# Side-chain swaps in a minibinder against Sinobaca 8-oxo-dGTP diphosphatase

Target sequence: MQRITNCVIHNNGKILMLQKPSRLWWVAPGGKMEPEESIQDSAVRETKEETNILVKNPNIRGIYTMVIKDQGETISEWMLFSFEAFKWEGTAWEYSPEGLLEWIDKDSVSSLDMNPGDYHILQHTLFGKGVMYGTFYFTPENELISYELSGGELNESGNERG

Starting binder: MTEEERRRRAQLAIDLEKLSQAIARFEEEARTSSDPKVSRTMADWAEEAKEGYRAALAEYRRLS

Here is the predicted structure of the unmutated complex.
Amino acid sequence: MQRITNCVIHNNGKILMLQKPSRLWWVAPGGKMEPEESIQDSAVRETKEETNILVKNPNIRGIYTMVIKDQGETISEWMLFSFEAFKWEGTAWEYSPEGLLEWIDKDSVSSLDMNPGDYHILQHTLFGKGVMYGTFYFTPENELISYELSGGELNESGNERG
Amino acid sequence: MTEEERRRRAQLAIDLEKLSQAIARFEEEARTSSDPKVSRTMADWAEEAKEGYRAALAEYRRLS
Repeated sequence: MQRITNCVIHNNGKILMLQKPSRLWWVAPGGKMEPEESIQDSAVRETKEETNILVKNPNIRGIYTMVIKDQGETISEWMLFSFEAFKWEGTAWEYSPEGLLEWIDKDSVSSLDMNPGDYHILQHTLFGKGVMYGTFYFTPENELISYELSGGELNESGNERG
Repeated sequence: MTEEERRRRAQLAIDLEKLSQAIARFEEEARTSSDPKVSRTMADWAEEAKEGYRAALAEYRRLS
């Protein structure tokens, strides 16, 4: 099963976000975990590689299973380990190979284009407490079908399709 | 067409417009930048946006 890590990097009420060119969607910096890494080491390495920022002791905020469903069958599944960091060193690149980097006011994040599942994850990381656990279900076209969340202040579940 | 499908199709039309504009910007910067690293990065981003555009267009057509 593929393992993905990301990290929300804080700077005085702003967070560092990356706009991917393929859909112009905003994501927190992150990527695929390498063999023999811890999830925390993966988050540190990925953020340095994508942004030039060296995060210090990032904290886990959520542990998620992501599922692609096609006509009731699971066709893909991976895990996301989402971190945040308030201490870091360096200066973020303007032109990352992965996309445009910007510091976004955390109160403006709700207006950004992002994967619908990422919206729930980011809201918890920014405004919730503790570690959230969940499963997100998507169509092959990346439309959010449903999700189940627990463990954080935002204990909830819901359906996004009509 | 269901109400949900109509909303999705409308959102895809917006996405296609945004991607079209971004592709044009990336291609222009790729051609005009005096910095070869910026020029190459913009060309790469244009290619990624075109892939995204093709995927969004295919879904849009399936809902038509």

The target is 8-oxo-dGTP diphosphatase from Sinobaca, or possibly one domain of it. The site is mostly loops, including P21 to R23, Y95 to G99 and the acidic D113, E141 and E143, with L24 and L100 on strands. The 64-residue binder meets it with two helices.

Every structure and binding effect here is a computational prediction, not a measurement. Each mutant is built on and compared with the parent sequence, the best binder so far.

## 1. E4→S + R8→H

On helix 1, binder E4 has no steady contact, while R8 forms a salt bridge with target E143 near the like-charged target R23. Given these swaps, the model would expect essentially unaltered binding. S4 grazes target G162, and H8 hydrogen-bonds to E143, perhaps compensating for the lost bridge. Neither swap is kept.

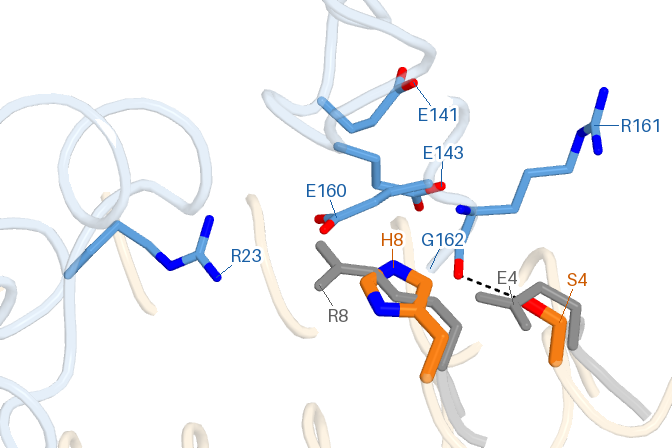
E4→S + R8→H near target R23, E143 and G162, with old side chains gray, new ones orange and target residues blue. Only one of the repeated predictions is pictured each time, with dashes for its possible hydrogen bonds; only those that persist from model to model count as bonds in the text.

## 2. R8→Y + L19→W

Binder R8 pairs with target E143, and L19, on helix 1, rests against target R23 and L24. Together the swaps are expected to lower affinity sharply, and both are dropped. The binder can no longer be placed reliably. Tryptophan may crowd the site, but either swap could be responsible.

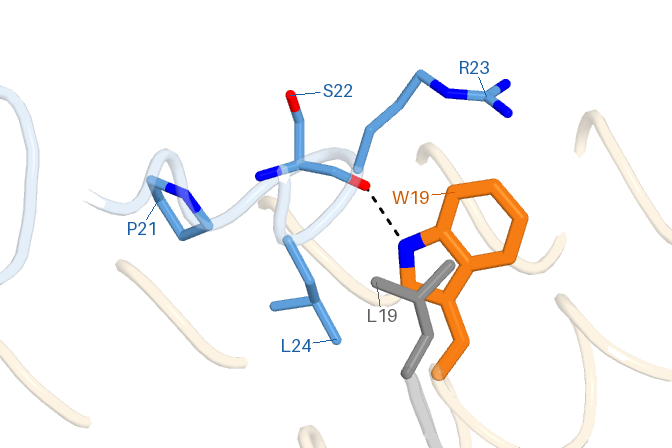
L19→W beside target P21 to L24.

## 3. F26→V

Binder F26, on helix 1, only brushes target P21. The predicted outcome is a large loss of binding, so F26 stays. No dependable binding position emerges. So light a contact hardly explains this; the ring may instead support the binder's own fold.

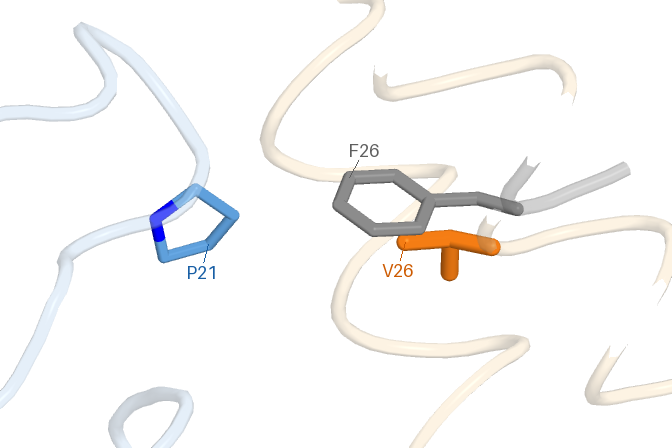
F26→V beside target P21.

## 4. A55→E

Binder A55, on helix 2, makes no lasting contact with the target. Swap in glutamate and the design ends up a stronger binder in the model. E55 makes none either, so the contacts leave the gain unexplained, though longer-range attraction to target R23 is possible. E55 joins the parent sequence.

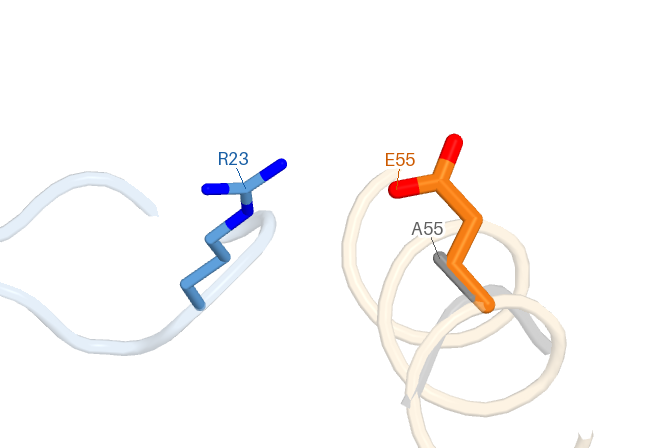
A55→E with target R23.

## 5. E29→I

Binder E29, on helix 1, has no regular partner on the target. In this parent sequence, the swap seems highly unfavorable to predicted binding, and it is discarded. I29 finds no partner either, so the contacts offer no explanation.

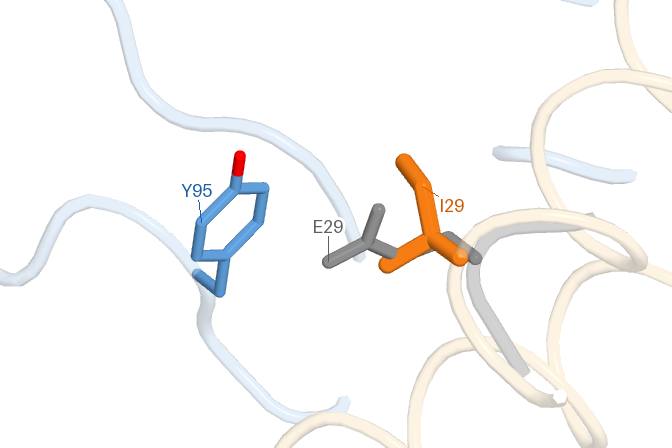
E29→I with target Y95.

## 6. A49→N

Binder A49, on helix 2, lightly touches target P21 and S22. Given A49→N, the model would expect greatly diminished binding. The complex has no trustworthy arrangement, possibly because asparagine is too large so close to the loop. The swap is dropped.

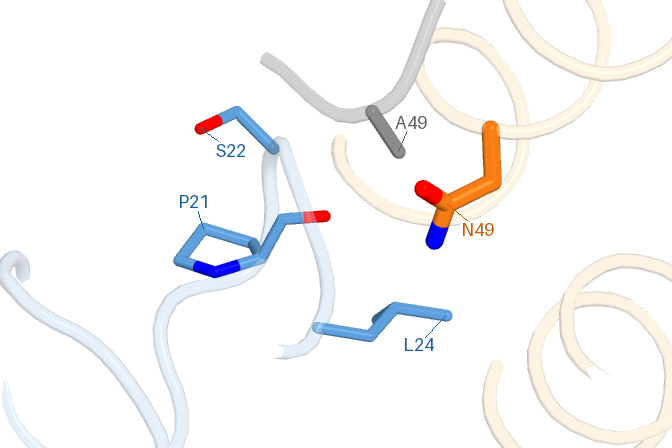
A49→N near target P21, S22 and L24.

## 7. W45→R

Binder W45, on helix 2, lies against target P21, G99 and L100 and hydrogen-bonds to the backbone of target P97. Arginine here is expected to lower affinity severely, so W45 stays. The binder's placement becomes uncertain. A flexible, charged chain probably cannot replace a broad ring on this largely nonpolar patch.

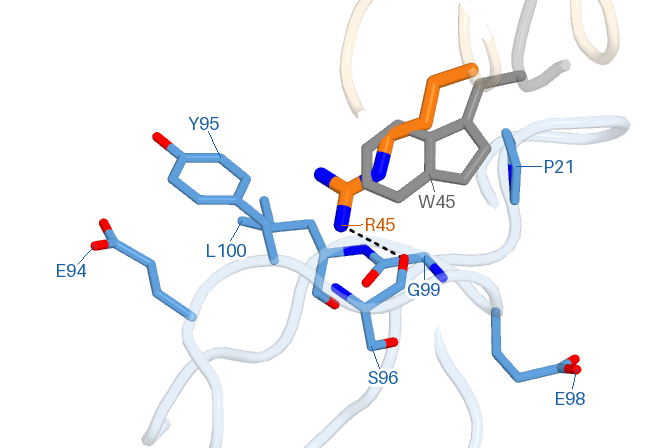
W45→R among target P21, Y95, G99 and L100.

## 8. E48→A + A49→S

On helix 2, binder E48 leans on target P21, while A49 skims P21 and S22. The computed outcome is a gain in binding, and both swaps enter the parent sequence. A48 keeps the P21 contact, and S49 hydrogen-bonds to that proline's backbone. The gain could come from the new bond, from removing a charge beside a nonpolar ring, or from both.

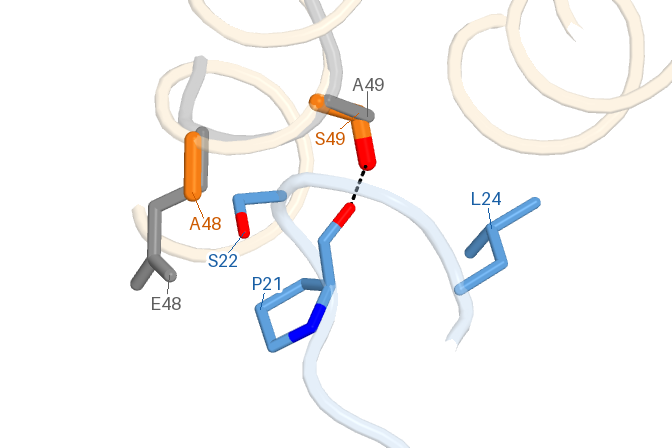
E48→A + A49→S near target P21, S22 and L24.

## 9. R8→K

Binder R8 bridges to target E143 and sits close to target R23. Swap in lysine and the mutant is predicted to bind much like the parent sequence. K8 preserves the salt bridge, suggesting that either positive side chain serves. R8 is retained.

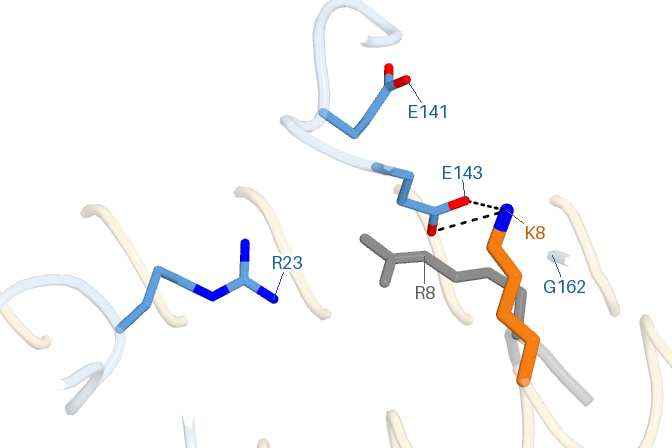
R8→K near target R23, E141 and E143.

## 10. A48→G

Binder A48 sits against target P21. Glycine here seems unfavorable to modelled binding and is not kept. G48 only grazes target P21 and S22. Binder L19 loses its contact with target R23, although binder W45 gains a hydrogen bond to the backbone of target S96. The missing methyl group probably costs both packing and helix stability.

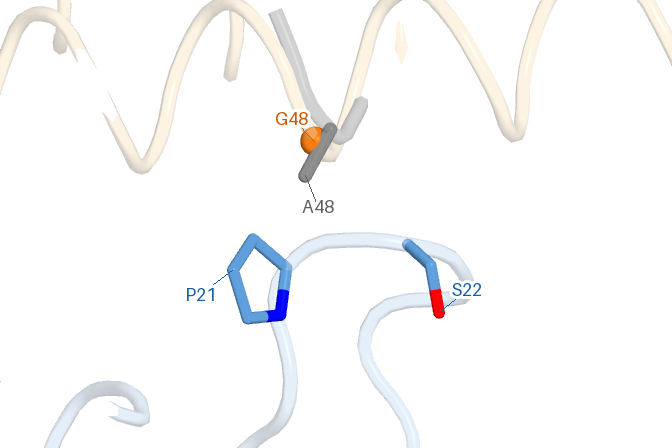
A48→G beside target P21 and S22.

## 11. E59→R

Binder E59, on helix 2, lies near the like-charged target E143. Given this charge reversal, the model would expect diminished binding, so E59 stays. R59 contacts target E141 but also approaches target R23, which loses its salt bridge with binder D15. The swap may trade one repulsion for a more disruptive one.

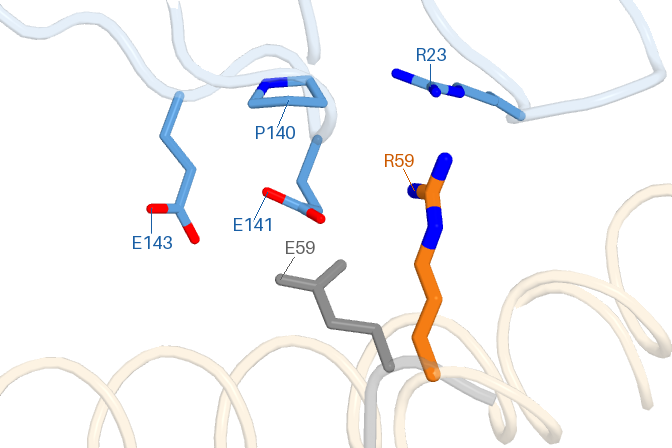
E59→R near target R23, E141 and E143.

## 12. L19→I + T41→L

Binder L19 contacts target R23 and L24, and T41, on helix 2, just reaches target S96. The pair is expected to leave affinity about intact and is not adopted. I19 keeps both contacts and L41 meets target Y95, but the bridge from binder D15 to R23 disappears. Gain and loss may cancel.

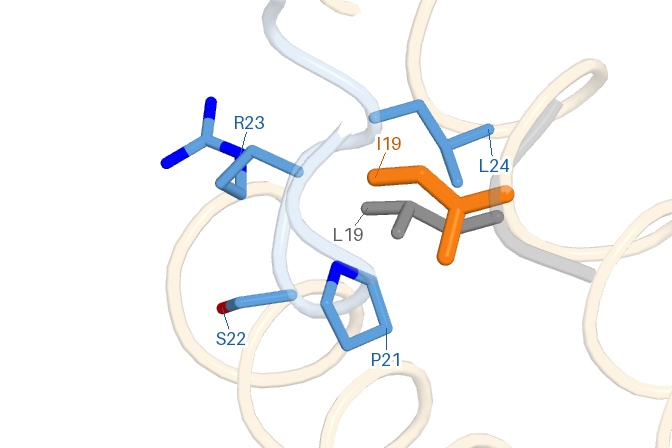
L19→I beside target P21 to L24.

## 13. V38→L

Binder V38, on helix 2, makes glancing contact with target Y95. The predicted outcome is no real change in binding. L38 sits more fully against the ring, but that extra contact apparently adds little. V38 remains.

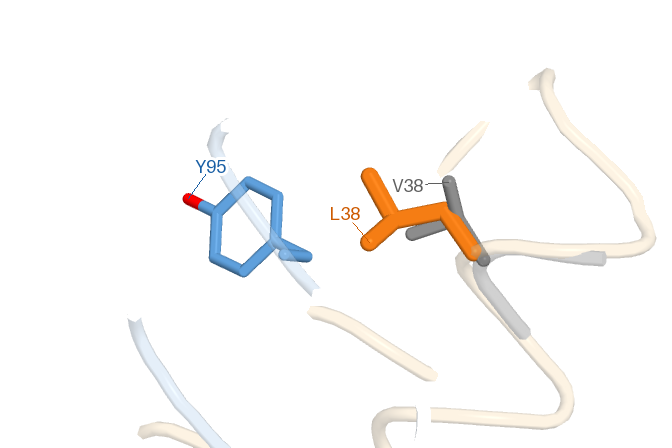
V38→L beside target Y95.

## 14. L19→F + A48→S

Binder L19 rests on target R23 and L24, and binder A48 on target P21. Swap in both and the design ends up a far weaker binder in the model, so neither is kept. F19 holds its contacts and adds target S22, and S48 still meets P21, but binder D15 loses its bridge to R23. The larger ring may shift the binder along this loop, though this mutant does not separate the swaps.

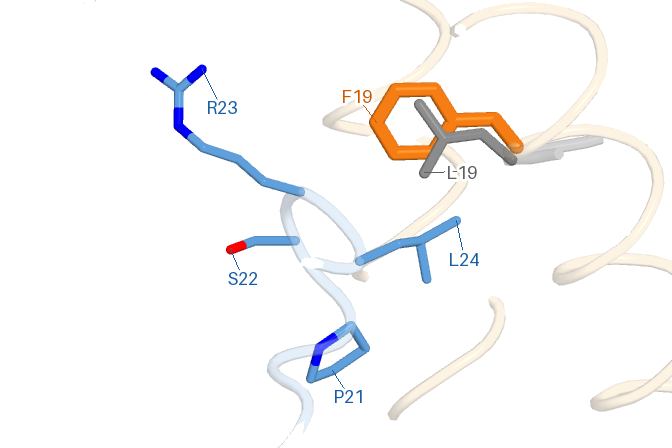
L19→F beside target P21 to L24.

## 15. R8→L + A48→S

Binder R8 pairs with target E143, and binder A48 touches target P21. In the parent sequence, these swaps seem inconsequential for predicted binding and are left out. L8 hardly reaches E143, while S48 keeps P21 and hydrogen-bonds to the backbone of target S22. Unless the effects offset each other, the R8 bridge is dispensable and S48 is tolerated, which points to F19 as the likelier problem in mutant 14.

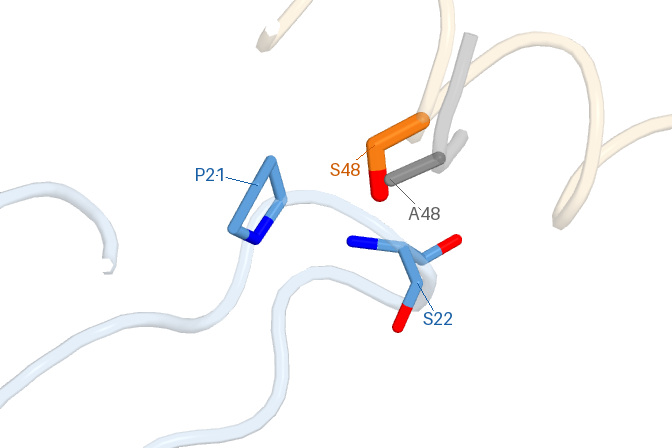
A48→S beside target P21 and S22.

## 16. M42→V

Binder M42, on helix 2, lies against target Y95. Given M42→V, the model would expect improved binding. V42 keeps that contact, binder T41 and E29 now also meet Y95, and E29 hydrogen-bonds to it. The shorter side chain probably lets its neighbors close around the tyrosine. V42 joins the parent sequence.

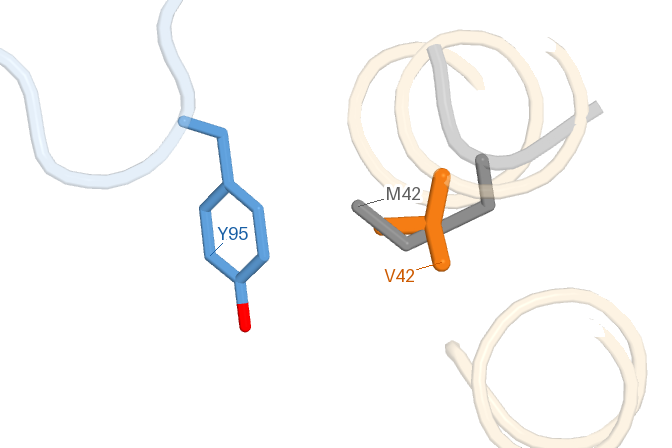
M42→V beside target Y95.

## 17. F26→Y

Binder F26 brushes target P21 and L24. Tyrosine here is expected to leave affinity essentially intact, and F26 stays. Y26 adds a faint contact with target Q19, while binder E4 loses target R161. Set beside the valine mutant, this suggests that the large ring matters and the hydroxyl adds little.

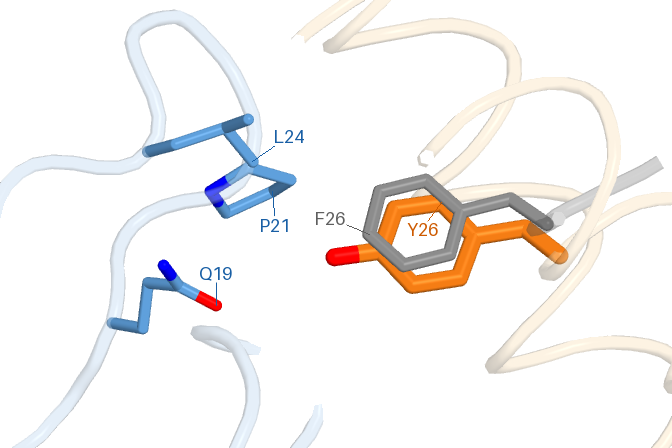
F26→Y near target Q19, P21 and L24.

## 18. F26→Y + E29→I

Binder F26 skims target P21 and L24, and binder E29 now touches and hydrogen-bonds to target Y95. The computed outcome is no real change in binding, and the parent sequence stands. Y26 again reaches target Q19, and I29 only grazes Y95. Binder E4 and R8 lose their contacts with target R161 and E143, respectively. The large predicted cost of E29→I in mutant 5 does not recur, perhaps because Y26 or the swaps adopted since then cushion it.

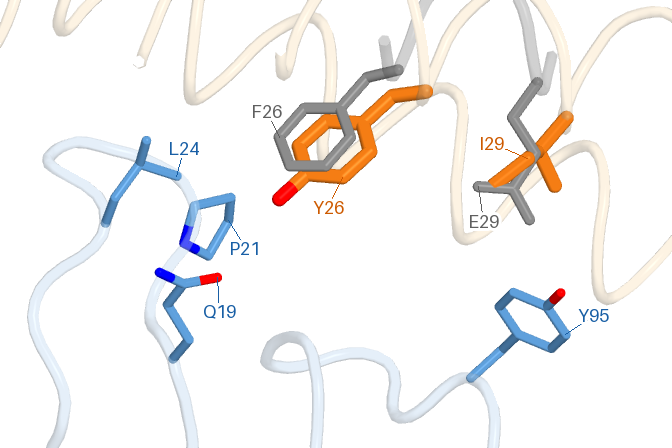
F26→Y + E29→I near target Q19, P21, L24 and Y95.

## The final design

The best design is mutant 16, which carries M42→V + E48→A + A49→S + A55→E. It is predicted to bind far better than the starting binder, and its interface is modelled with confidence.

Final binder: MTEEERRRRAQLAIDLEKLSQAIARFEEEARTSSDPKVSRTVADWAEASKEGYREALAEYRRLS

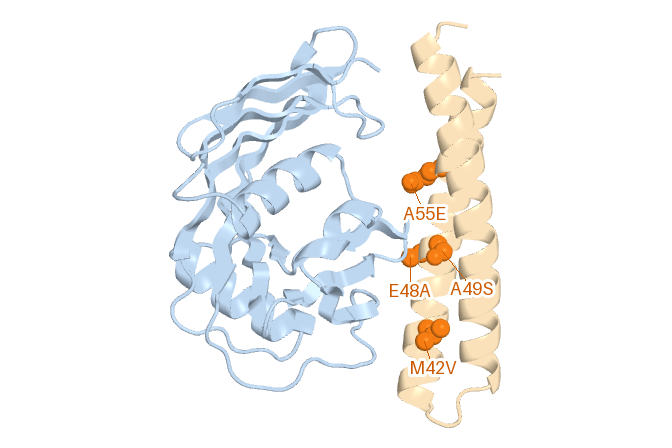
The final complex, with the target pale blue, the binder pale orange and side chains that differ from the start as orange spheres.

## What this target wants from a binder

The predictions favor a close fit around target P21 and Y95. Binder W45 appears central, covering both along with target G99 and L100, and hydrogen-bonding to the backbone of target S96. Small side chains suit the P21 loop, with binder A48 and S49 favored as a pair. At Y95, the predictions prefer compact valine to methionine at binder position 42, with E29, V38 and T41 around it.

On helix 1, they favor a medium aliphatic residue at position 19, against target R23 and L24, and an aromatic ring at 26. Binder D15 and K18 form salt bridges with target R23 and D113, though neither is tested directly. Glutamate is preferred to alanine at binder position 55 and to arginine at 59, while position 8 appears fairly tolerant.

In the binder, the predictions disfavor arginine at 45 or 59, valine at 26, glycine at 48 and asparagine at 49. Aromatic residues at 19 are probably also best avoided, although they appear only in paired swaps, and the cost of isoleucine at 29 depends on the surrounding sequence.